A phenylalanine in a loop near the target's C-terminus marked the binding site, alongside a patch of aliphatic side chains. The target was a bacterial PemK family transcriptional regulator.

Target sequence: MKRGEIRWYIFRSPDKRRPVLILTRNEVIDHLNEIIVVPVTRTIRAITTEVVLTSDDGMPVTCALNFDHVSLAQRDRIRQTLCSLPESRWPEVRRALLVACGFVDQETR

Starting minibinder, 65 residues: MLSARDLIRMLEWLERNPSRPSRRALVILKVIEQIFLGSPEFEGSDPEDRRRFRALKRRLRRAFQ

Modelled complex:
Amino acid sequence: MKRGEIRWYIFRSPDKRRPVLILTRNEVIDHLNEIIVVPVTRTIRAITTEVVLTSDDGMPVTCALNFDHVSLAQRDRIRQTLCSLPESRWPEVRRALLVACGFVDQETR
Amino acid sequence: MLSARDLIRMLEWLERNPSRPSRRALVILKVIEQIFLGSPEFEGSDPEDRRRFRALKRRLRRAFQ
């Protein structure tokens, strides 16, 4: 498991699965039972706490990372990799995470 | 790219922010720990700032329990 992978996550029962982006840094990820993730949603609101993903990013359909729902995922519920987030998308991901966590006041702009 | 001073500002904002419940604050604290902490920018920060960060984090962890 590596930071930047988009993986299937079982969040309630085996029938309820959703893609999540793995955010926990690689230096600690192997030592943790709870992993920081951002879920993918099909409902796109086009707001600053969303990052839209398309087939160019490796997703099967157009969707969005919903950073307002950044959360802790249990390692044993994280399953197979769908794709990996392209390096070019990380500036958008970082900004969306900082906005969603309320750190906007500490950044210029 | 977040130094220890940057992370102190983020924790101070979290301390002053009226955001409740404590679950959200705990998730944000874990984001700082698992995503931003241990970076080259933090490791290269002033040792006093690193000490202040650790002390502040310990205080907030008690407050959010």
């Amino acid at each position: 498991m590596k930071r930047g992978e988009i993986r299937w996550y079982i969040f309630r029962s085996p029938d309820k699965r959703r893609p999540v982006l793995i955010l926990t840094r690689n230096e600690v990820i192997d030592h943790l039972n709870e992993i920081i993730v951002v879920p993918v949603t099909r409902t796109i609101r086009a707001i600053t706490t969303e990052v839209v993903l398309t087939s160019d990013d490796g997703m099967p359909v157009t969707c969005a990372l919903n950073f307002d729902h950044v959360s802790l995922a249990q390692r044993d519920r994280i399953r197979q990799t769908l794709c990996s987030l392209p390096e070019s998308r990380w500036p958008e991901v970082r900004r969306a995470l900082l906005v969603a966590c309320g750190f906007v006041d500490q950044e210029t702009r | 790219m977040l130094s220890a001073r940057d992370l102190i500002r983020m924790l101070e904002w979290l301390e002053r922010n009226p955001s409740r419940p404590s679950r959200r604050a705990l998730v944000i604290l874990k984001v700082i720990e698992q995503i931003f902490l241990g970076s080259p920018e933090f490791e290269g920060s002033d040792p006093e700032d690193r000490r202040r960060f650790r002390a502040l984090k310990r205080r907030l962890r008690r407050a959010f329990q």

All structures were computed, and every verdict on binding was a prediction drawn from a modeled interface, not a measurement.

At the start, Met10 and Trp13 of binder helix 1 and Ile28 of helix 2 lay against that phenylalanine, Phe103. Further along helix 2, Val31, Ile35 and Phe36 together covered target Leu23, Ile36, Leu97 and Leu98. Each candidate was compared with the parent sequence, the best design at that point.

The substitution I35V, in helix 2, gave a better predicted binder and was carried forward. Isoleucine had touched target Leu23, Ile36 and Leu97, whereas valine kept only Leu23 and Ile36. The smaller branched side chain may have fitted more comfortably, although the contacts alone did not explain the gain.

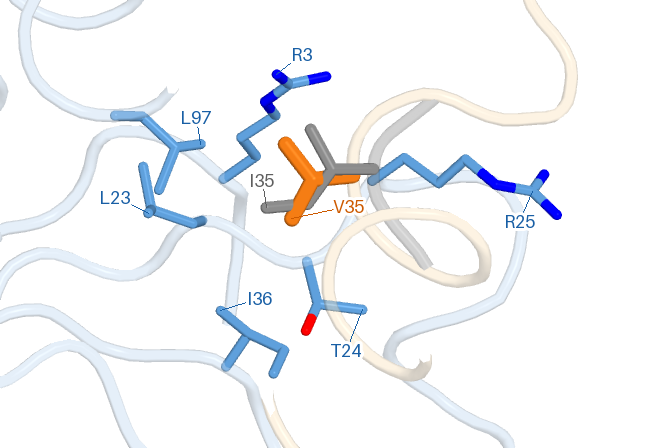
I35V, with the old side chain in gray, the new one in orange and target residues, including Leu23, Ile36 and Leu97, in blue. Here and below, any dashes link polar atoms that lie close in one sampled model; the text counts only contacts that most of the models share.

With K30L, also in helix 2, predicted binding was about the same, and the parent sequence was retained. Leucine rested on target Leu72 as lysine had, suggesting that the hydrocarbon portion of either side chain could serve there.

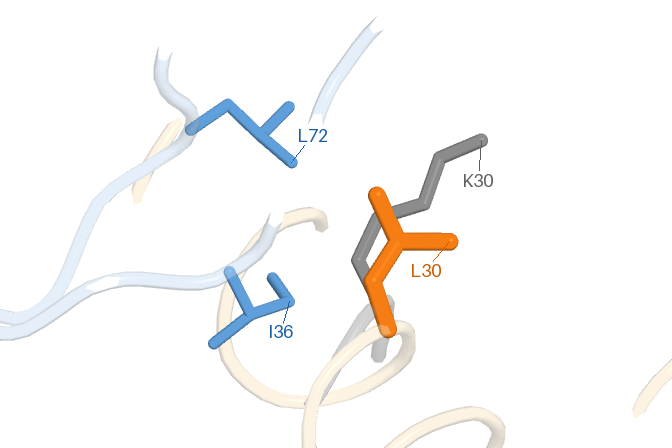
K30L beside target Ile36 and Leu72.

The W13N candidate, altered in helix 1, was a better predicted binder and became the parent sequence. Tryptophan had spanned target Cys101, Gly102 and Phe103, while asparagine touched only Phe103. Binder Arg24 moved its hydrogen bond from the backbone of target Ala100 to that of Val70, and binder Lys30 gained a salt bridge with target Glu34. Removing the bulky indole may have let helix 2 settle differently.

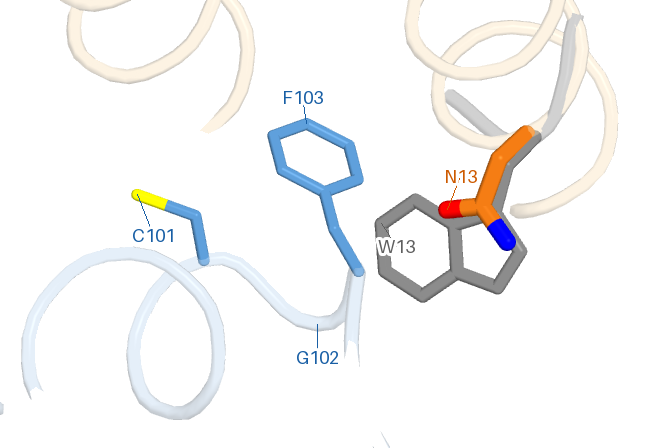
W13N next to target Cys101, Gly102 and Phe103.

At the neighboring position, L14F produced a better predicted binder and was kept. Leucine had made no lasting contact, but phenylalanine lay against target Phe103, and its backbone hydrogen-bonded to that of Gly102. Binder Asn13 gained a hydrogen bond to the Phe103 backbone and contact with target Val104, and binder Met10 reached target Leu98. The aromatic pairing plausibly drew helix 1 against the target loop.

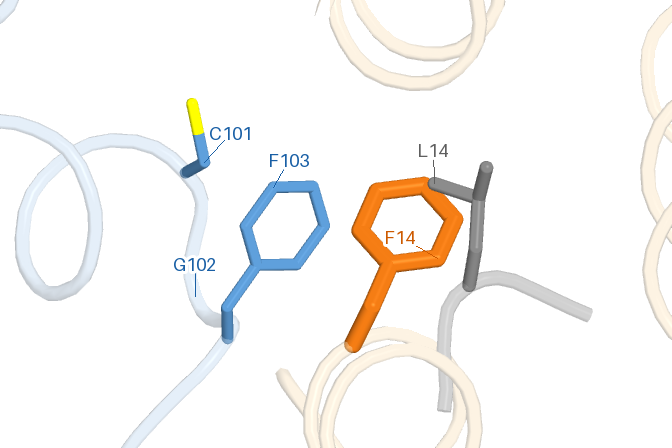
L14F with the target loop from Cys101 to Phe103.

N13Q made the design a far poorer predicted binder and was discarded. Glutamine only grazed target Gly102 and Phe103, giving up asparagine's hydrogen bond, and binder Phe14 lost its hold on the same residues. Binder Arg24 returned from target Val70 to Ala100. Since both side chains end in an amide, the extra methylene probably put that group out of register with the loop.

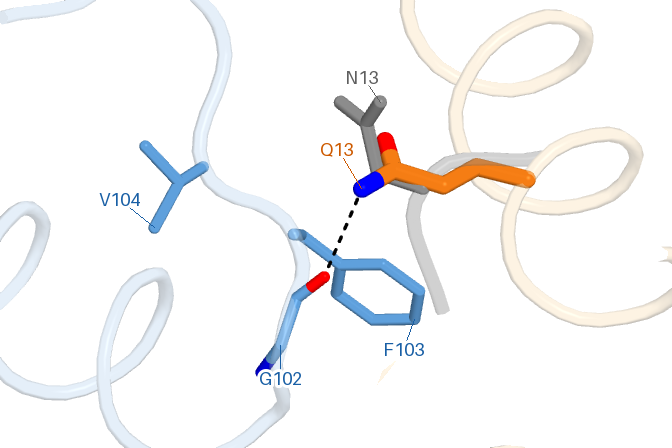
N13Q near target Gly102, Phe103 and Val104.

In helix 2, I28V yielded a much poorer predicted binder, so Ile28 stayed. Valine still met target Cys101 and Phe103, but binder Asn13 lost contact with Val104, and binder Arg20 and Arg24 lost hydrogen bonds to the backbones of target Cys101 and Asp68, respectively. Isoleucine's additional carbon may have set the spacing these interactions needed.

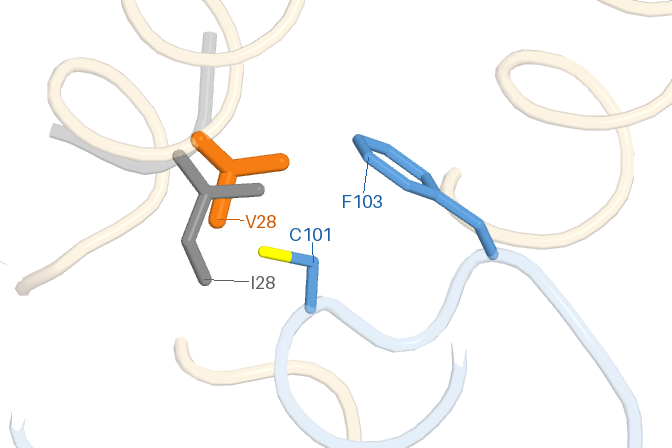
I28V against target Cys101 and Phe103.

The V27T candidate was neither a better nor a poorer predicted binder to any clear degree, and it was not adopted. Both residues contacted target Ser71 from helix 2. Threonine resembles valine in shape, and its hydroxyl appeared to be tolerated beside this small polar residue.

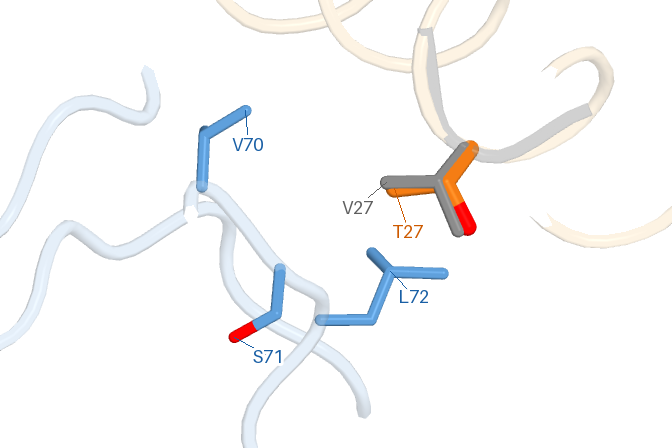
V27T alongside target Val70, Ser71 and Leu72.

F14V resulted in a far poorer predicted binder and was dropped. Valine merely brushed target Cys101, lacking both the Phe103 contact and the backbone bond to Gly102. Binder Asn13 released Phe103 and Met10 left Leu98, while binder Asp6 and Leu2 moved onto those target residues. This exchange suggested that helix 1 had shifted without the aromatic ring.

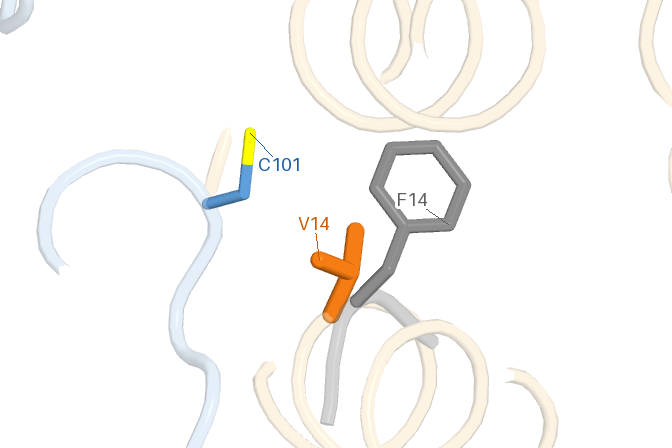
F14V near target Cys101, with the old binder laid onto the new pose.

Restoring the original residue through N13W gave a much poorer predicted binder, and Asn13 remained. Tryptophan skimmed target Gly102 and Phe103 without replacing asparagine's hydrogen bond or its contact with Val104. Binder Phe14 also lost its backbone bond to Gly102. Asparagine was thus preferred to tryptophan whether leucine or phenylalanine occupied position 14.

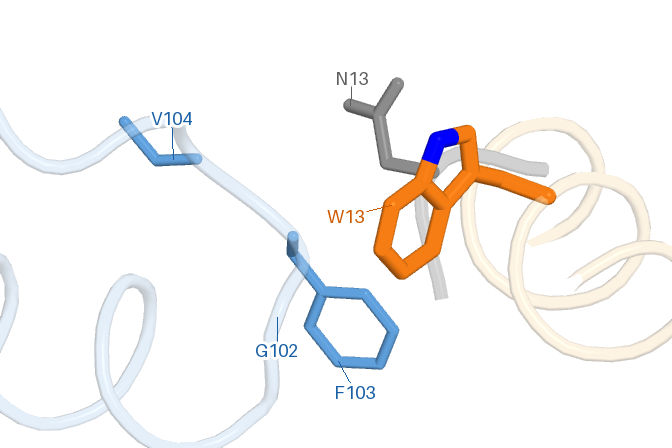
N13W facing target Gly102, Phe103 and Val104.

The N13D candidate was a far poorer predicted binder and was set aside. Aspartate held no stable contact with the target, and binder Phe14, Arg24 and Val27 also lost interactions. Aspartate matches asparagine in size but is charged and lacks the amide NH2, so the position probably required a hydrogen-bond donor as well as a short side chain.

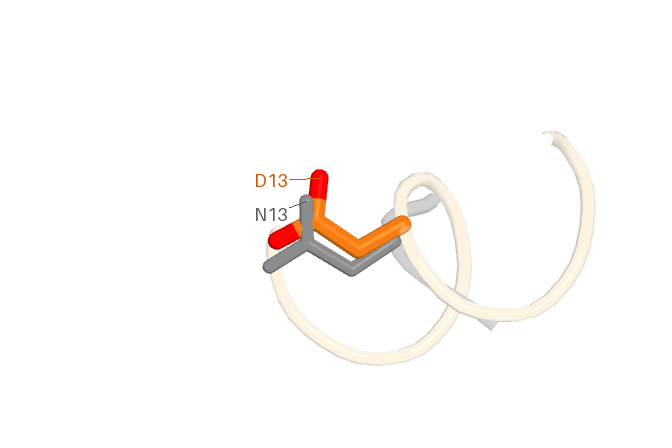
N13D, with the old binder laid onto the new pose and no target residue close enough to draw.

V31M, in helix 2, led to a much poorer predicted binder and was rejected. Valine had sat among target Ile36, Leu97 and Cys101, and methionine exchanged Leu97 for Val70. In helix 1, Met10 and Asn13 lost contacts while Met1, Leu2 and Asp6 gained them. The longer side chain may have been too large for this space, displacing the binder.

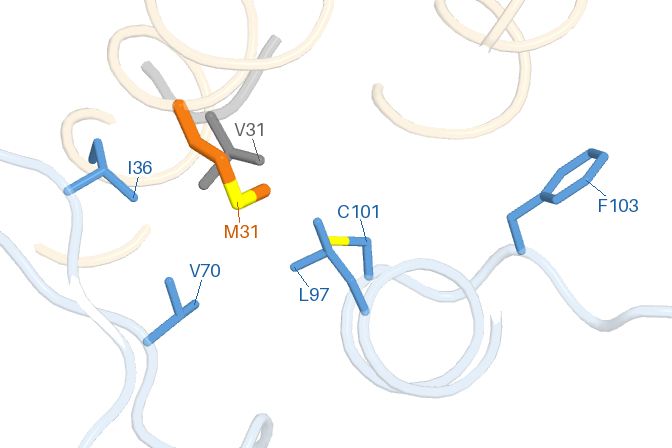
V31M among target Ile36, Val70, Leu97, Cys101 and Phe103.

With M10Q in helix 1, the design became a far poorer predicted binder, and the parent sequence stood. Glutamine stayed on target Phe103 but lost methionine's contact with Leu98. It also hydrogen-bonded to the Phe103 backbone, while binder Asn13 lost its own bond there and its contacts with Phe103 and Val104. The new amide may have competed with Asn13 while offering less nonpolar surface.

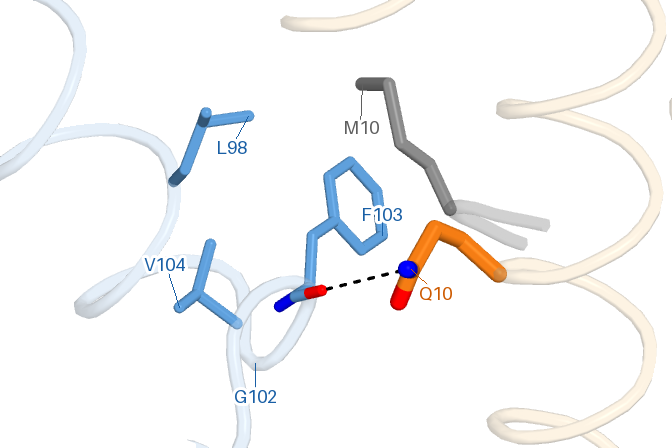
M10Q with target Leu98, Gly102, Phe103 and Val104.

N17Q, in the loop between binder helices 1 and 2, gave a much poorer predicted binder and was not kept. Asparagine had hydrogen-bonded to the backbone of target Gly102, whereas glutamine found no steady partner. Binder Asn13 also let go of Phe103 and Val104. As at position 13, the reach of the amide seemed to matter.

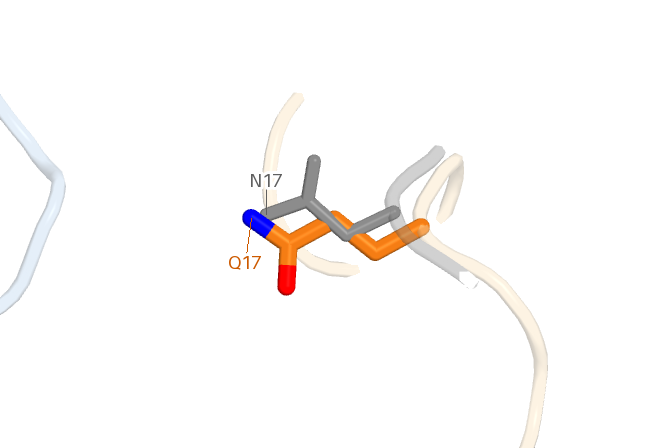
N17Q, with the old binder overlaid on the new pose and no target residue within drawing range.

The R20W candidate, changed in the same loop, was a far poorer predicted binder, so Arg20 was retained. Arginine's hydrogen bond to the backbone of target Cys101 disappeared, and tryptophan made no persistent contact. Binder Met10 lost target Leu98, and Asn13 lost Phe103. A rigid indole presumably could not reach the backbone as the long, flexible arginine had.

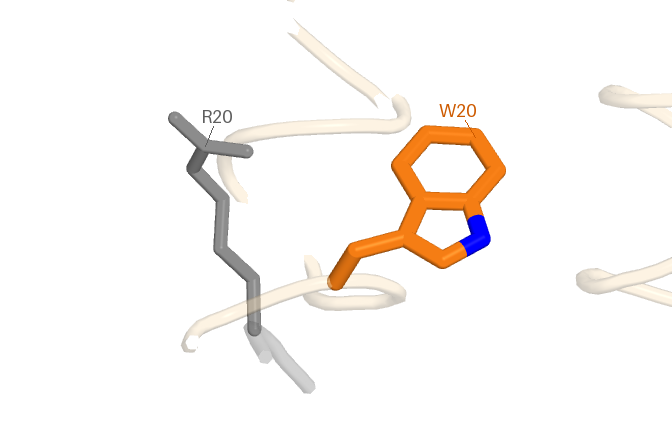
R20W, with the old binder superimposed on the new pose and no target residue near enough to show.

E33Q, in helix 2, produced a much poorer predicted binder and was discarded. Glutamate had only lightly touched target Arg25, yet the substituted binder could not be placed reliably on the target. Loss of charge attraction was a possible cause, but so slight a contact did not explain the result.

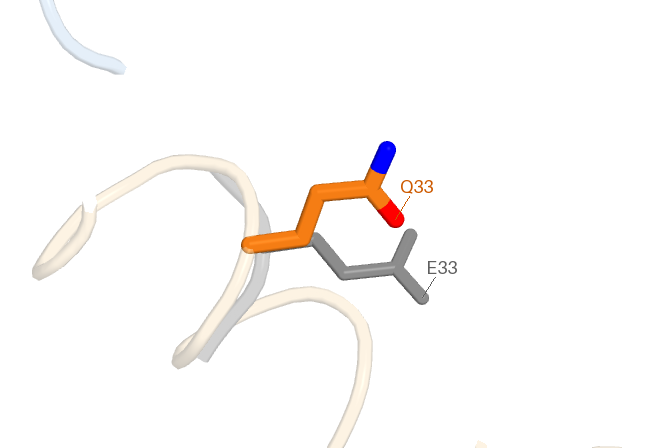
E33Q on the binder, with no target residue close enough to draw.

V35E made a far poorer predicted binder and was not carried forward. Valine had rested against target Leu23 and Ile36, with its backbone hydrogen-bonded to Arg3. The candidate had no dependable modeled position, so new contacts could not be assigned. Burying a carboxylate on this nonpolar patch would probably have been costly.

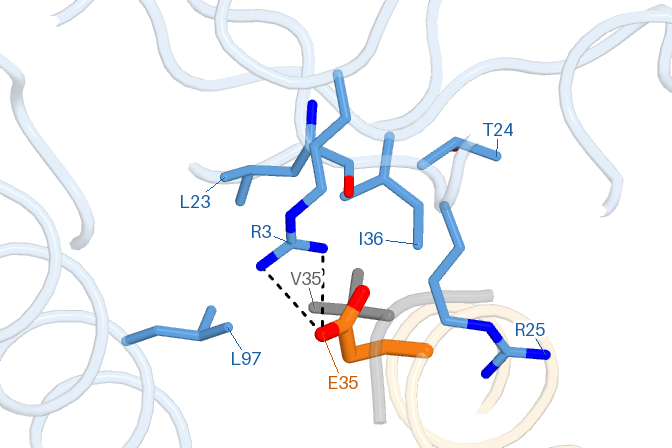
V35E with nearby target residues, including Arg3, Leu23, Ile36 and Leu97.

The best design overall combined I35V, W13N and L14F, and was a far better predicted binder than the starting design, with a confidently modeled interface.

Final sequence: MLSARDLIRMLENFERNPSRPSRRALVILKVIEQVFLGSPEFEGSDPEDRRRFRALKRRLRRAFQ

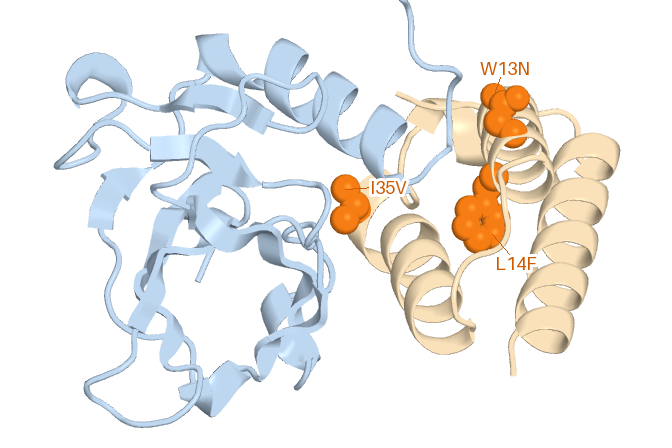
The final complex, with the target in pale blue, the binder in pale orange and side chains that differ from the start as orange spheres.

The predictions favored a binder that surrounded target Phe103 with nonpolar side chains and hydrogen-bonded to the backbone around it. Binder Met10, Phe14, Ile28, Ile32 and Phe36 formed that enclosure, with methionine preferred to glutamine at 10, an aromatic ring to aliphatic groups at 14, and isoleucine to valine at 28. The backbone from target Cys101 to Phe103 was best matched by short, neutral amides at binder positions 13 and 17 and by arginine at 20. Binder Arg24 bonded to the backbones of target Asp68 and Val70, and its bond to Ala100 reappeared in many poorer candidates, perhaps as a sign of altered seating.

On the aliphatic patch, the predictions favored compact valines at binder positions 31 and 35. Gln34 and Leu37, neither of which was varied, added hydrogen bonds to the target's Thr24–Arg25 segment, and glutamate was preferred at 33 for unclear reasons. Positions 27 and 30 tolerated threonine and leucine, respectively, without benefit. The changes to avoid were extra length, bulk or negative charge at 13, a longer amide at 17, tryptophan at 20, a longer side chain at 31 and a carboxylate at 35.